# Reading an antibody interface with a bacterial TIR domain protein

The target is a TIR domain-containing protein from Corynebacterium sp.: MTTTAYYSFHHKNDDHRVRLVHEIDTVTGQPLLEKQEWDRVKAGGNRAVKEWVDEKMSASDVVIVLVGGESAGRHWVGHEIEQAWEDGIPLLGVRIHGLAGAEGEVGEEGEDPFGRVDGVHGVPLFDPTQRDEHGEIDSAATLATLRERLPEWAGQGVIGA

The starting binder is an antibody Fv: VH: QVQLVQSGAEVKKPGASVKVSCKASGYTFRSDPIHWVRQAPGQGLEWMGEISISIIYTNYNEKFKSRVTMTRDTSTSTVYMELSSLRSEDTAVYYCARQDYSTNKFLWGQGTTVTVSS VL: DIQMTQSPSSLSASVGDRVTITCRASQGIASLVAWYQQKPGKAPKLLIYSASSLNTGVPSRFSGSGSGTDFTFTISSLQPEDIATYYCQQYYDSRLTFGQGTKLEIK

Here is the predicted structure of the unmutated complex.
């Protein structure tokens, strides 16, 4: 059986990196909506977004926060963390700033988002980032490490309550 | 039953600060934002910023950013708005309003009158 | 910031009249508009949310419509207790903005 995950992420900032994660077939993520489809969900306001999120989370074995440079500042990422914690869904984080963006660029390491949510603690934050001999981020090696380790990490989520 | 109860009226001199509280009760999600909105006498409604109780998150209107600080106390489900360097044009009723993500509805506190006069 | 342009700024009507207030957004905001009634010394009271959904306990003579940029609020048969100032508000962006208000009086 393949682990199913709900990926929580900064939609605009990390879209390309998240698609790379979603292509890792040893863990099944929620369907990624195209911009037009997501705009239709958002047109129903925060209620419609929350209903969509609740549906996808309840169908998942684990919630994985994909942490980019600005994920911790996004209120919706915090809201999803709170929901997973309160619903007793296993929760963990994975840093993705080392993956190549749409133009091949690497991101900056972001703040740990779990510390920003009241009562949430002990959530593991895994980092697949690899560096070359000059200390520069190696995005290809980072993706290879993530592909290898993600199914193992997905089983290590922490439950709230 | 969701309720927002605000602190009482304040009279301040120019240059002082004021801190208004808003206590929230009877809700299922504490991460839903609480907005601060003010209304000067005879004027419309002006958004000042938003804060969450359970998430470390604030977002300020640039007009007030240098003078406003919003804080929260998670143990009492209370948010605060502090406005410094008060001027006469800061005389207004200050409201907190909760945006309920589950319903798309807003719930308003009763308002706090702040009067700035010499 | 998304500007909400509300008209008219004031309105005088007779009991039983149909009253219409409009609000236009400076960009598309889907249906994420609320309408409020405010009486002197009171907090705004939510009447309509999501452009057309009636809040609990609000009389059916109040209604709203529109999507995108153009929104309409209607009182089908004006009552004496409807004297108030009315505001539209967008919540498409978390940085909330409000119409300038419409002061409604009874002739």
């Amino acid at each position: 059986m393949t682990t199913t995950a709900y990926y929580s992420f900064h939609h605009k900032n990390d879209d390309h990196r998240v698609r790379l994660v979603h292509e890792i077939d040893t863990v099944t993520g929620q369907p990624l909506l195209e911009k037009q489809e997501w705009d239709r969900v958002k047109a129903g306001g925060n209620r419609a977004v929350k209903e969509w999120v609740d549906e996808k989370m309840s169908a998942s074995d684990v919630v994985i926060v994909l942490v980019g440079g600005e994920s911790a500042g996004r209120h919706w990422v915090g809201h999803e963390i709170e929901q997973a914690w309160e619903d007793g869904i296993p929760l963990l984080g994975v840093r993705i700033h080392g993956l190549a963006g749409a133009e091949g660029e690497v991101g900056e390491e972001g703040e740990d988002p779990f510390g920003r949510v009241d009562g949430v603690h002990g959530v593991p934050l895994f980092d697949p980032t690899q560096r070359d001999e000059h200390g520069e981020i190696d995005s290809a090696a980072t993706l290879a490490t993530l592909r290898e380790r993600l199914p193992e990490w997905a089983g290590q989520g922490v439950i709230g309550a | 039953q969701v309720q927002l109860v605000q602190s009482g009226a304040e009279v301040k001199k120019p240059g002082a600060s004021v801190k208004v509280s808003c206590k929230a009760s009877g809700y299922t999600f504490r991460s839903d934002p609480i907005h601060w909105v003010r209304q000067a006498p005879g004027q419309g409604l002006e958004w000042m910023g938003e804060i969450s109780i359970s998430i470390i998150y604030t977002n300020y209107n640039e007009k007030f950013k240098s003078r406003v600080t919003m804080t929260r106390d998670t143990s009492t489900s209370t948010v605060y708005m502090e406005l410094s360097s008060l001027r006469s044009e800061d005389t207004a009723v200050y409201y907190c309003a909760r945006q309920d993500y589950s319903t798309n509805k807003f719930l308003w506190g009763q308002g706090t009158t702040v009067t700035v006069s010499s | 910031d998304i500007q909400m342009t509300q008209s008219p700024s004031s309105l005088s009507a007779s009991v039983g009249d149909r009253v219409t207030i409009t609000c236009r957004a400076s960009q598309g905001i889907a249906s994420l508009v609320a309408w409020y009634q405010q009486k002197p010394g009171k907090a705004p009271k939510l009447l309509i949310y999501s452009a057309s959904s009636l809040n609990t306990g609000v009389p059916s003579r109040f209604s709203g419509s529109g999507s995108g940029t153009d929104f309409t609020f209607t009182i089908s048969s004006l009552q004496p207790e409807d004297i108030a100032t009315y505001y539209c508000q967008q919540y498409y962006d978390s940085r909330l903005t409000f119409g300038q208000g419409t002061k409604l009086e009874i002739k």

The site is mostly helical and spans three stretches of the target: K42 to K50, G73 to E82, and G115 to D118. Numbering is sequential along each chain, and binder residues are marked heavy or light.

At the outset, CDR-H1 and CDR-H2 meet the target around H75, E82 and D118. CDR-H3 reaches from target H75 to R47, while CDR-L1 rests against target A43 and G45. All structures here are computed, and every effect on binding is a prediction that no experiment has checked.

## CDR-H3 and CDR-H1

How would binding shift if the starting design took on heavy Y101L and T103L? It would probably weaken greatly. In CDR-H3, heavy Y101 lies against target N46, H75 and W76, hydrogen-bonds to H75, and pairs backbones with target R47. Heavy T103 only grazes R47. The mutant cannot be placed reliably on the target. Losing the tyrosine is the likelier cause, though this pair cannot separate the changes.

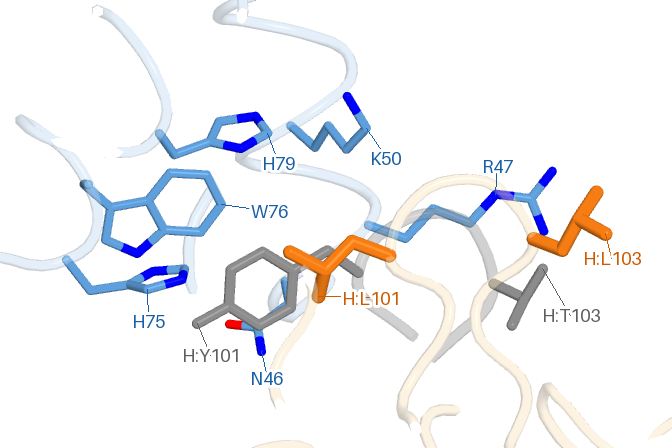
Heavy Y101L and T103L near target N46, R47, H75 and W76, with old side chains gray, new ones orange and target residues blue. Dashes in these pictures mark polar contacts in a single prediction; the text counts only contacts that most of the models share.

Suppose heavy R30H and S102E were introduced. What would happen to binding? It would likely weaken. Heavy R30 in CDR-H1 forms a salt bridge with target D118, whereas the shorter, mostly neutral histidine finds no lasting contact. Heavy S102 in CDR-H3 only brushes target R47 and K50, and glutamate gains a salt bridge to R47. However, the binder shifts: heavy D32 and P33 gain contacts, but heavy S31 loses hydrogen bonds to target H79 and E82, as does heavy S54 to E82. The losses seem to outweigh the gains.

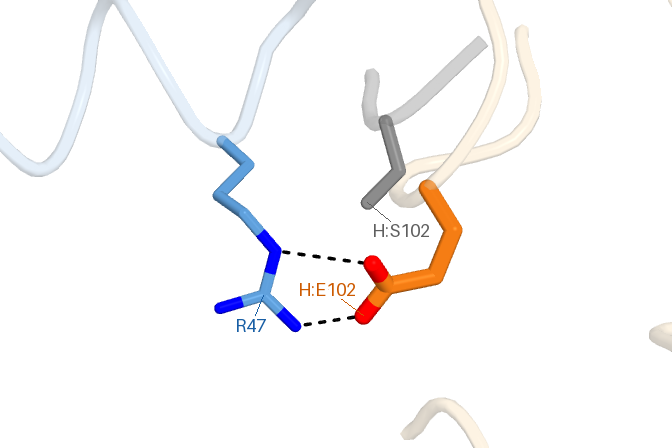
Heavy S102E beside target R47, with the old binder laid onto the new pose.

After heavy S102I, does the binder hold the target more or less tightly? Less tightly, the prediction suggests. Isoleucine only skims target R47, so its hydrophobic bulk finds little use. Some packing appears elsewhere, but heavy R30 loses its salt bridge to target D118, and heavy Y101 its hydrogen bonds to target R47 and H75. The branched side chain may disturb how the loop sits.

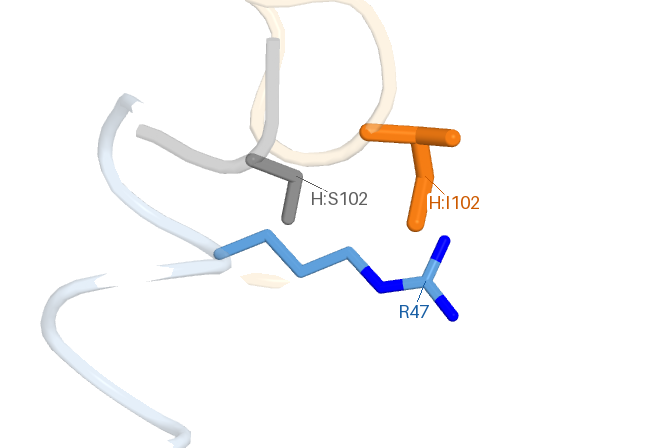
Heavy S102I beside target R47, with the old binder laid onto the new pose.

## CDR-H2 and the light-chain edge

Any binding penalty or bonus from heavy Y57H? A large penalty is predicted. Heavy Y57 in CDR-H2 leans on target H75, and with histidine there no dependable binding arrangement emerges. A smaller, more polar ring may cover H75 less well.

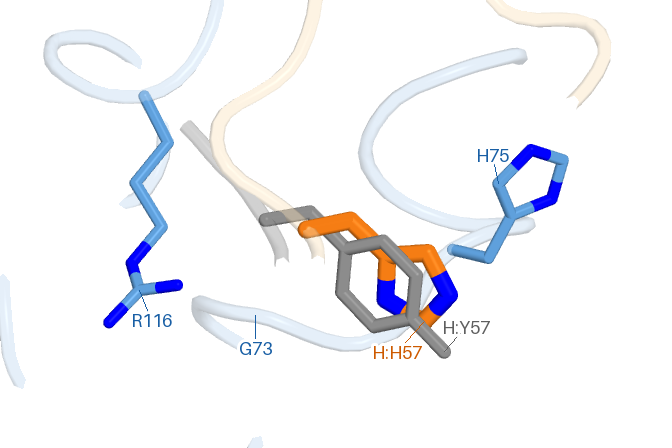
Heavy Y57H with target G73, H75 and R116.

Would light S31D tend to improve or spoil binding? It is expected to spoil it badly. Light S31 in CDR-L1 makes only glancing contact with target A43, yet the mutant has no trustworthy placement. A negative charge may be unwelcome here, but the contacts do not explain so large an effect.

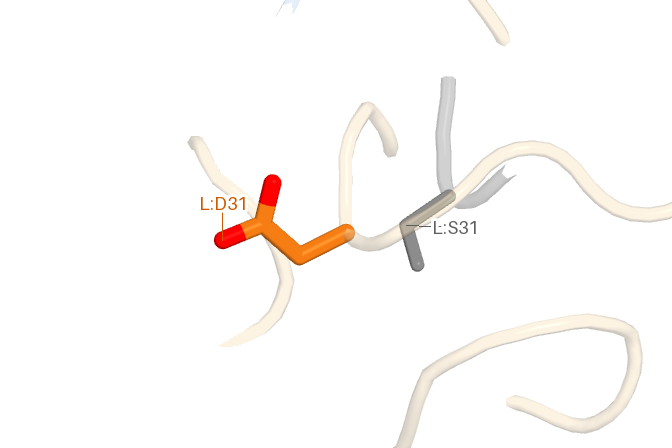
Light S31D, with no target residue close enough to be drawn.

## CDR-H3 and its neighbors around target R47 and H75

How would binding shift with heavy Y101L alone? It would probably fall sharply. The mutant's position on the target is again uncertain, so this change does harm even without heavy T103L. Leucine is hydrophobic but lacks the flat ring and hydroxyl that appear to suit target N46, H75 and W76.

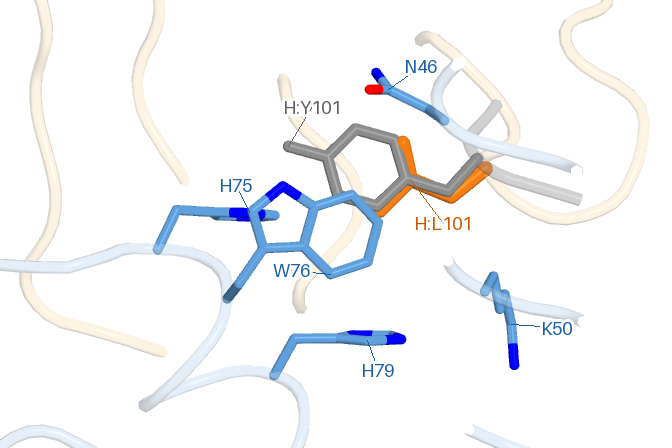
Heavy Y101L with target N46, K50, H75, W76 and H79.

Suppose the binder carried heavy S31Q and Y101D. What would become of binding? It would probably weaken. Glutamine preserves the hydrogen bonds of heavy S31 to target H75, H79 and E82. Heavy D101 keeps the backbone bond to target R47 and adds a salt bridge to target K50, but gives up the ring's packing and the bond to H75. The binder moves, gaining packing elsewhere while heavy R30 and S54 lose their bonds to target D118, and S54 its bond to target E82. The new charge pair apparently cannot compensate, though neither change is tested alone.

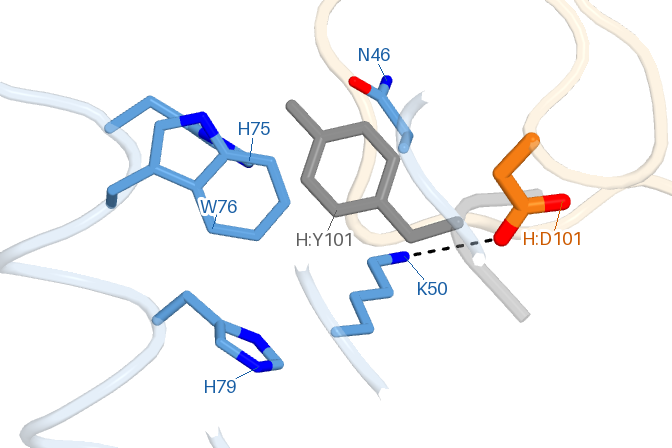
Heavy Y101D with target N46, K50, H75, W76 and H79.

After heavy N104D, is the target bound more or less tightly? More tightly, by prediction, and this mutant replaces the starting design as the running best. Heavy N104 hydrogen-bonds to the target backbone at G44 and R47. Aspartate drops the G44 bond, keeps the R47 bond and also nestles against that arginine. Its negative charge plausibly suits this basic stretch near the start of a helix, although no salt bridge is seen.

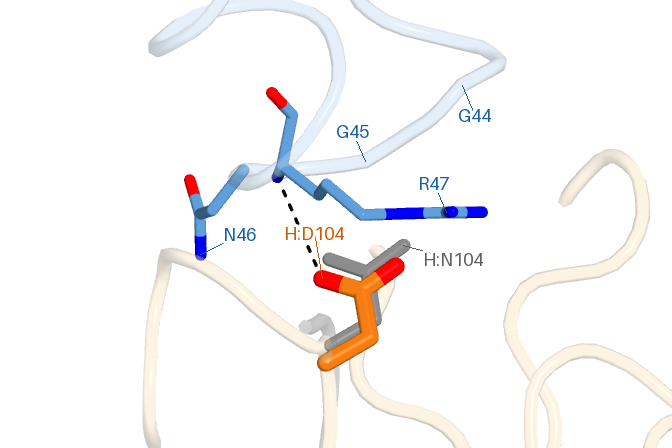
Heavy N104D with target G44, G45, N46 and R47.

## The heavy-chain loops around target H75 to E82

Any penalty or bonus from adding heavy S31H to the running best? A penalty, as modelled. Histidine retains serine's hydrogen bonds to target H75, H79 and E82 and adds packing against the last two. These contacts do not explain the decline, though a small residue may simply fit with less strain.

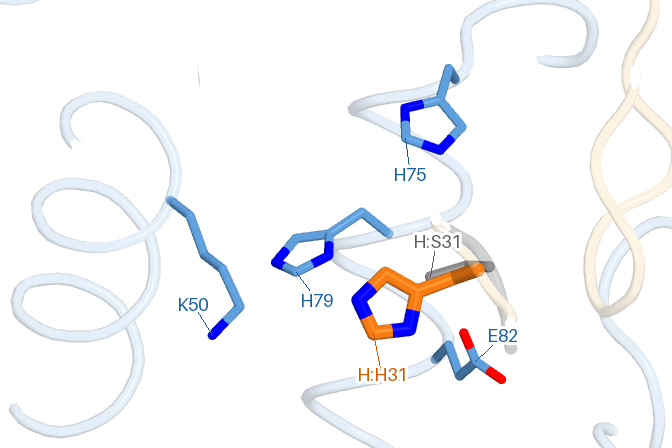
Heavy S31H with target K50, H75, H79 and E82.

Do heavy S52N and S102E together tend to improve or spoil binding? They are predicted to spoil it severely. Heavy S52 in CDR-H2 just reaches target H75, and heavy S102 just reaches target R47 and K50. The mutant yields no reliable complex to inspect. Larger residues may crowd these spots, and every mutant replacing heavy S102 fares worse, but the blame here cannot be divided.

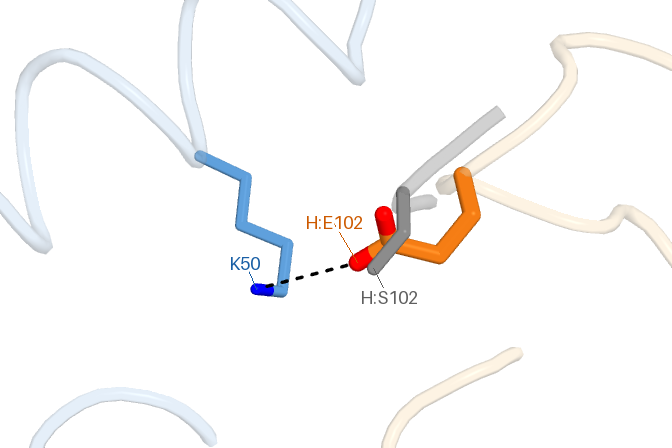
Heavy S102E beside target K50.

How would binding respond to heavy I55K and Y57F? It would likely weaken a great deal. Heavy I55 fits against target G78 and H79, and heavy Y57 against target H75. The mutant's contacts are too uncertain to read. Lysine brings charge to a close-packed spot and phenylalanine removes a hydroxyl, so either or both could be responsible.

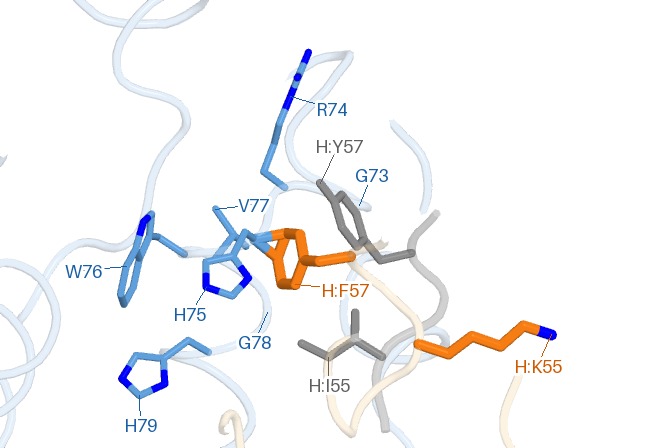
Heavy I55K and Y57F with target G73 through H79.

Suppose heavy I55P were made instead. What would happen? Binding would probably be far weaker, and no convincing placement is found. Proline lacks isoleucine's reach toward target G78 and H79. It also constrains the backbone, which could disturb the bonds from neighboring heavy S54 and I56 to target D118 and R116.

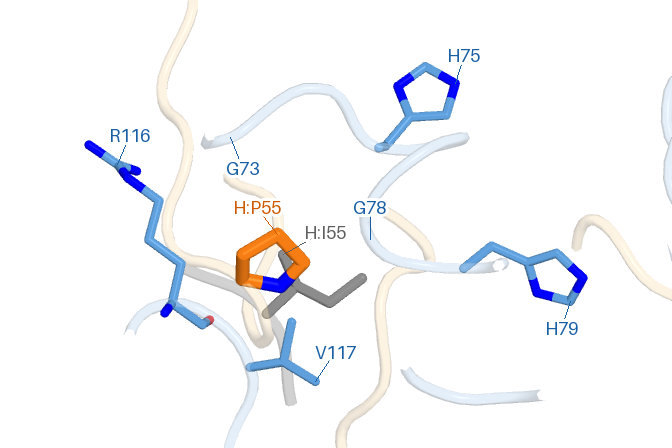
Heavy I55P with target H75, G78, H79, R116 and V117.

After heavy F29S and Q99D, does the binder grip more or less firmly? More firmly, the modelling suggests, and both changes join heavy N104D in the running best. Before the change, heavy F29 in CDR-H1 lies against target E82, Q83 and E86, whereas serine merely grazes E82. In CDR-H3, heavy Q99 scarcely meets target N46, but aspartate hydrogen-bonds to it. Heavy P33 also settles against target H75. The new bond may help, as may removing a hydrophobic ring from a polar, acidic patch, but neither change can take sole credit.

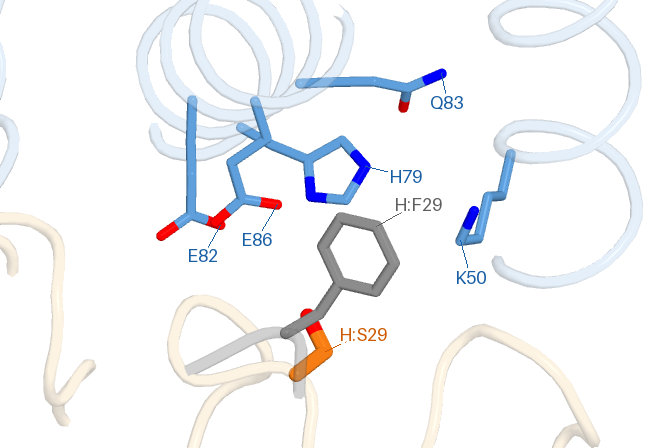
Heavy F29S with target H79, E82, Q83 and E86.

Any penalty or bonus from heavy P33A? A steep penalty is expected. In the running best, this CDR-H1 proline presses against target H75, and the alanine mutant cannot be positioned with confidence. The proline ring probably supplies both a packing surface and loop stiffness.

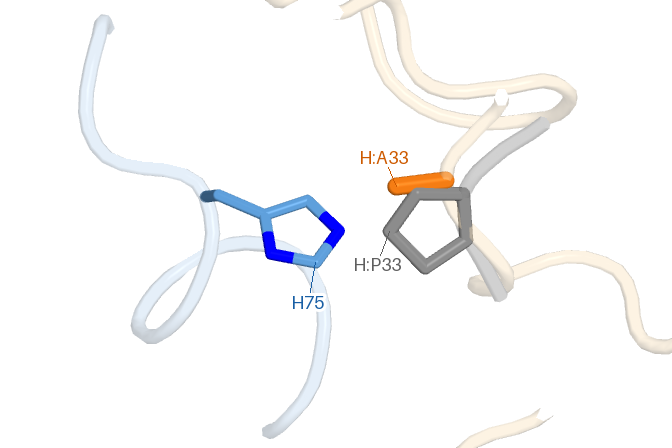
Heavy P33A beside target H75.

## The whole interface

The best design overall carries heavy F29S, Q99D and N104D. Its interface is modelled with confidence, and its predicted binding is far better than that of the starting design.

Its sequence is: VH: QVQLVQSGAEVKKPGASVKVSCKASGYTSRSDPIHWVRQAPGQGLEWMGEISISIIYTNYNEKFKSRVTMTRDTSTSTVYMELSSLRSEDTAVYYCARDDYSTDKFLWGQGTTVTVSS VL: DIQMTQSPSSLSASVGDRVTITCRASQGIASLVAWYQQKPGKAPKLLIYSASSLNTGVPSRFSGSGSGTDFTFTISSLQPEDIATYYCQQYYDSRLTFGQGTKLEIK

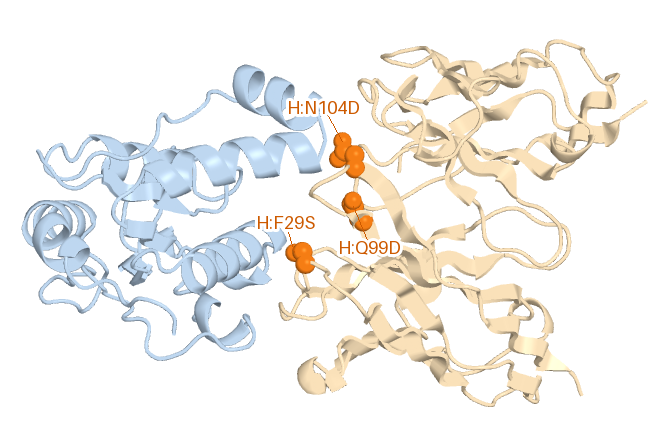
The whole final complex, with the target pale blue, the binder pale orange and side chains that differ from the start as orange spheres.

The predictions favor a binder that surrounds target H75 with rings: tyrosines at heavy 57 and 101, and proline at heavy 33. Alongside them, they favor heavy R30 pairing with target D118, small serines at heavy 31 and 54 bonding to target E82, and isoleucines at heavy 55 and 56 against target G78 and R116. Near target N46 and R47, they prefer aspartate at heavy 104, and also at heavy 99 when accompanied by serine at heavy 29.

Acidic residues are not favored everywhere, since mutants carrying them at light 31, heavy 101 or heavy 102 all fare worse. The predictions also argue against enlarging heavy S31 or S102, placing proline at heavy 55, and gaining a new salt bridge at the expense of the existing bonds to target E82 and D118.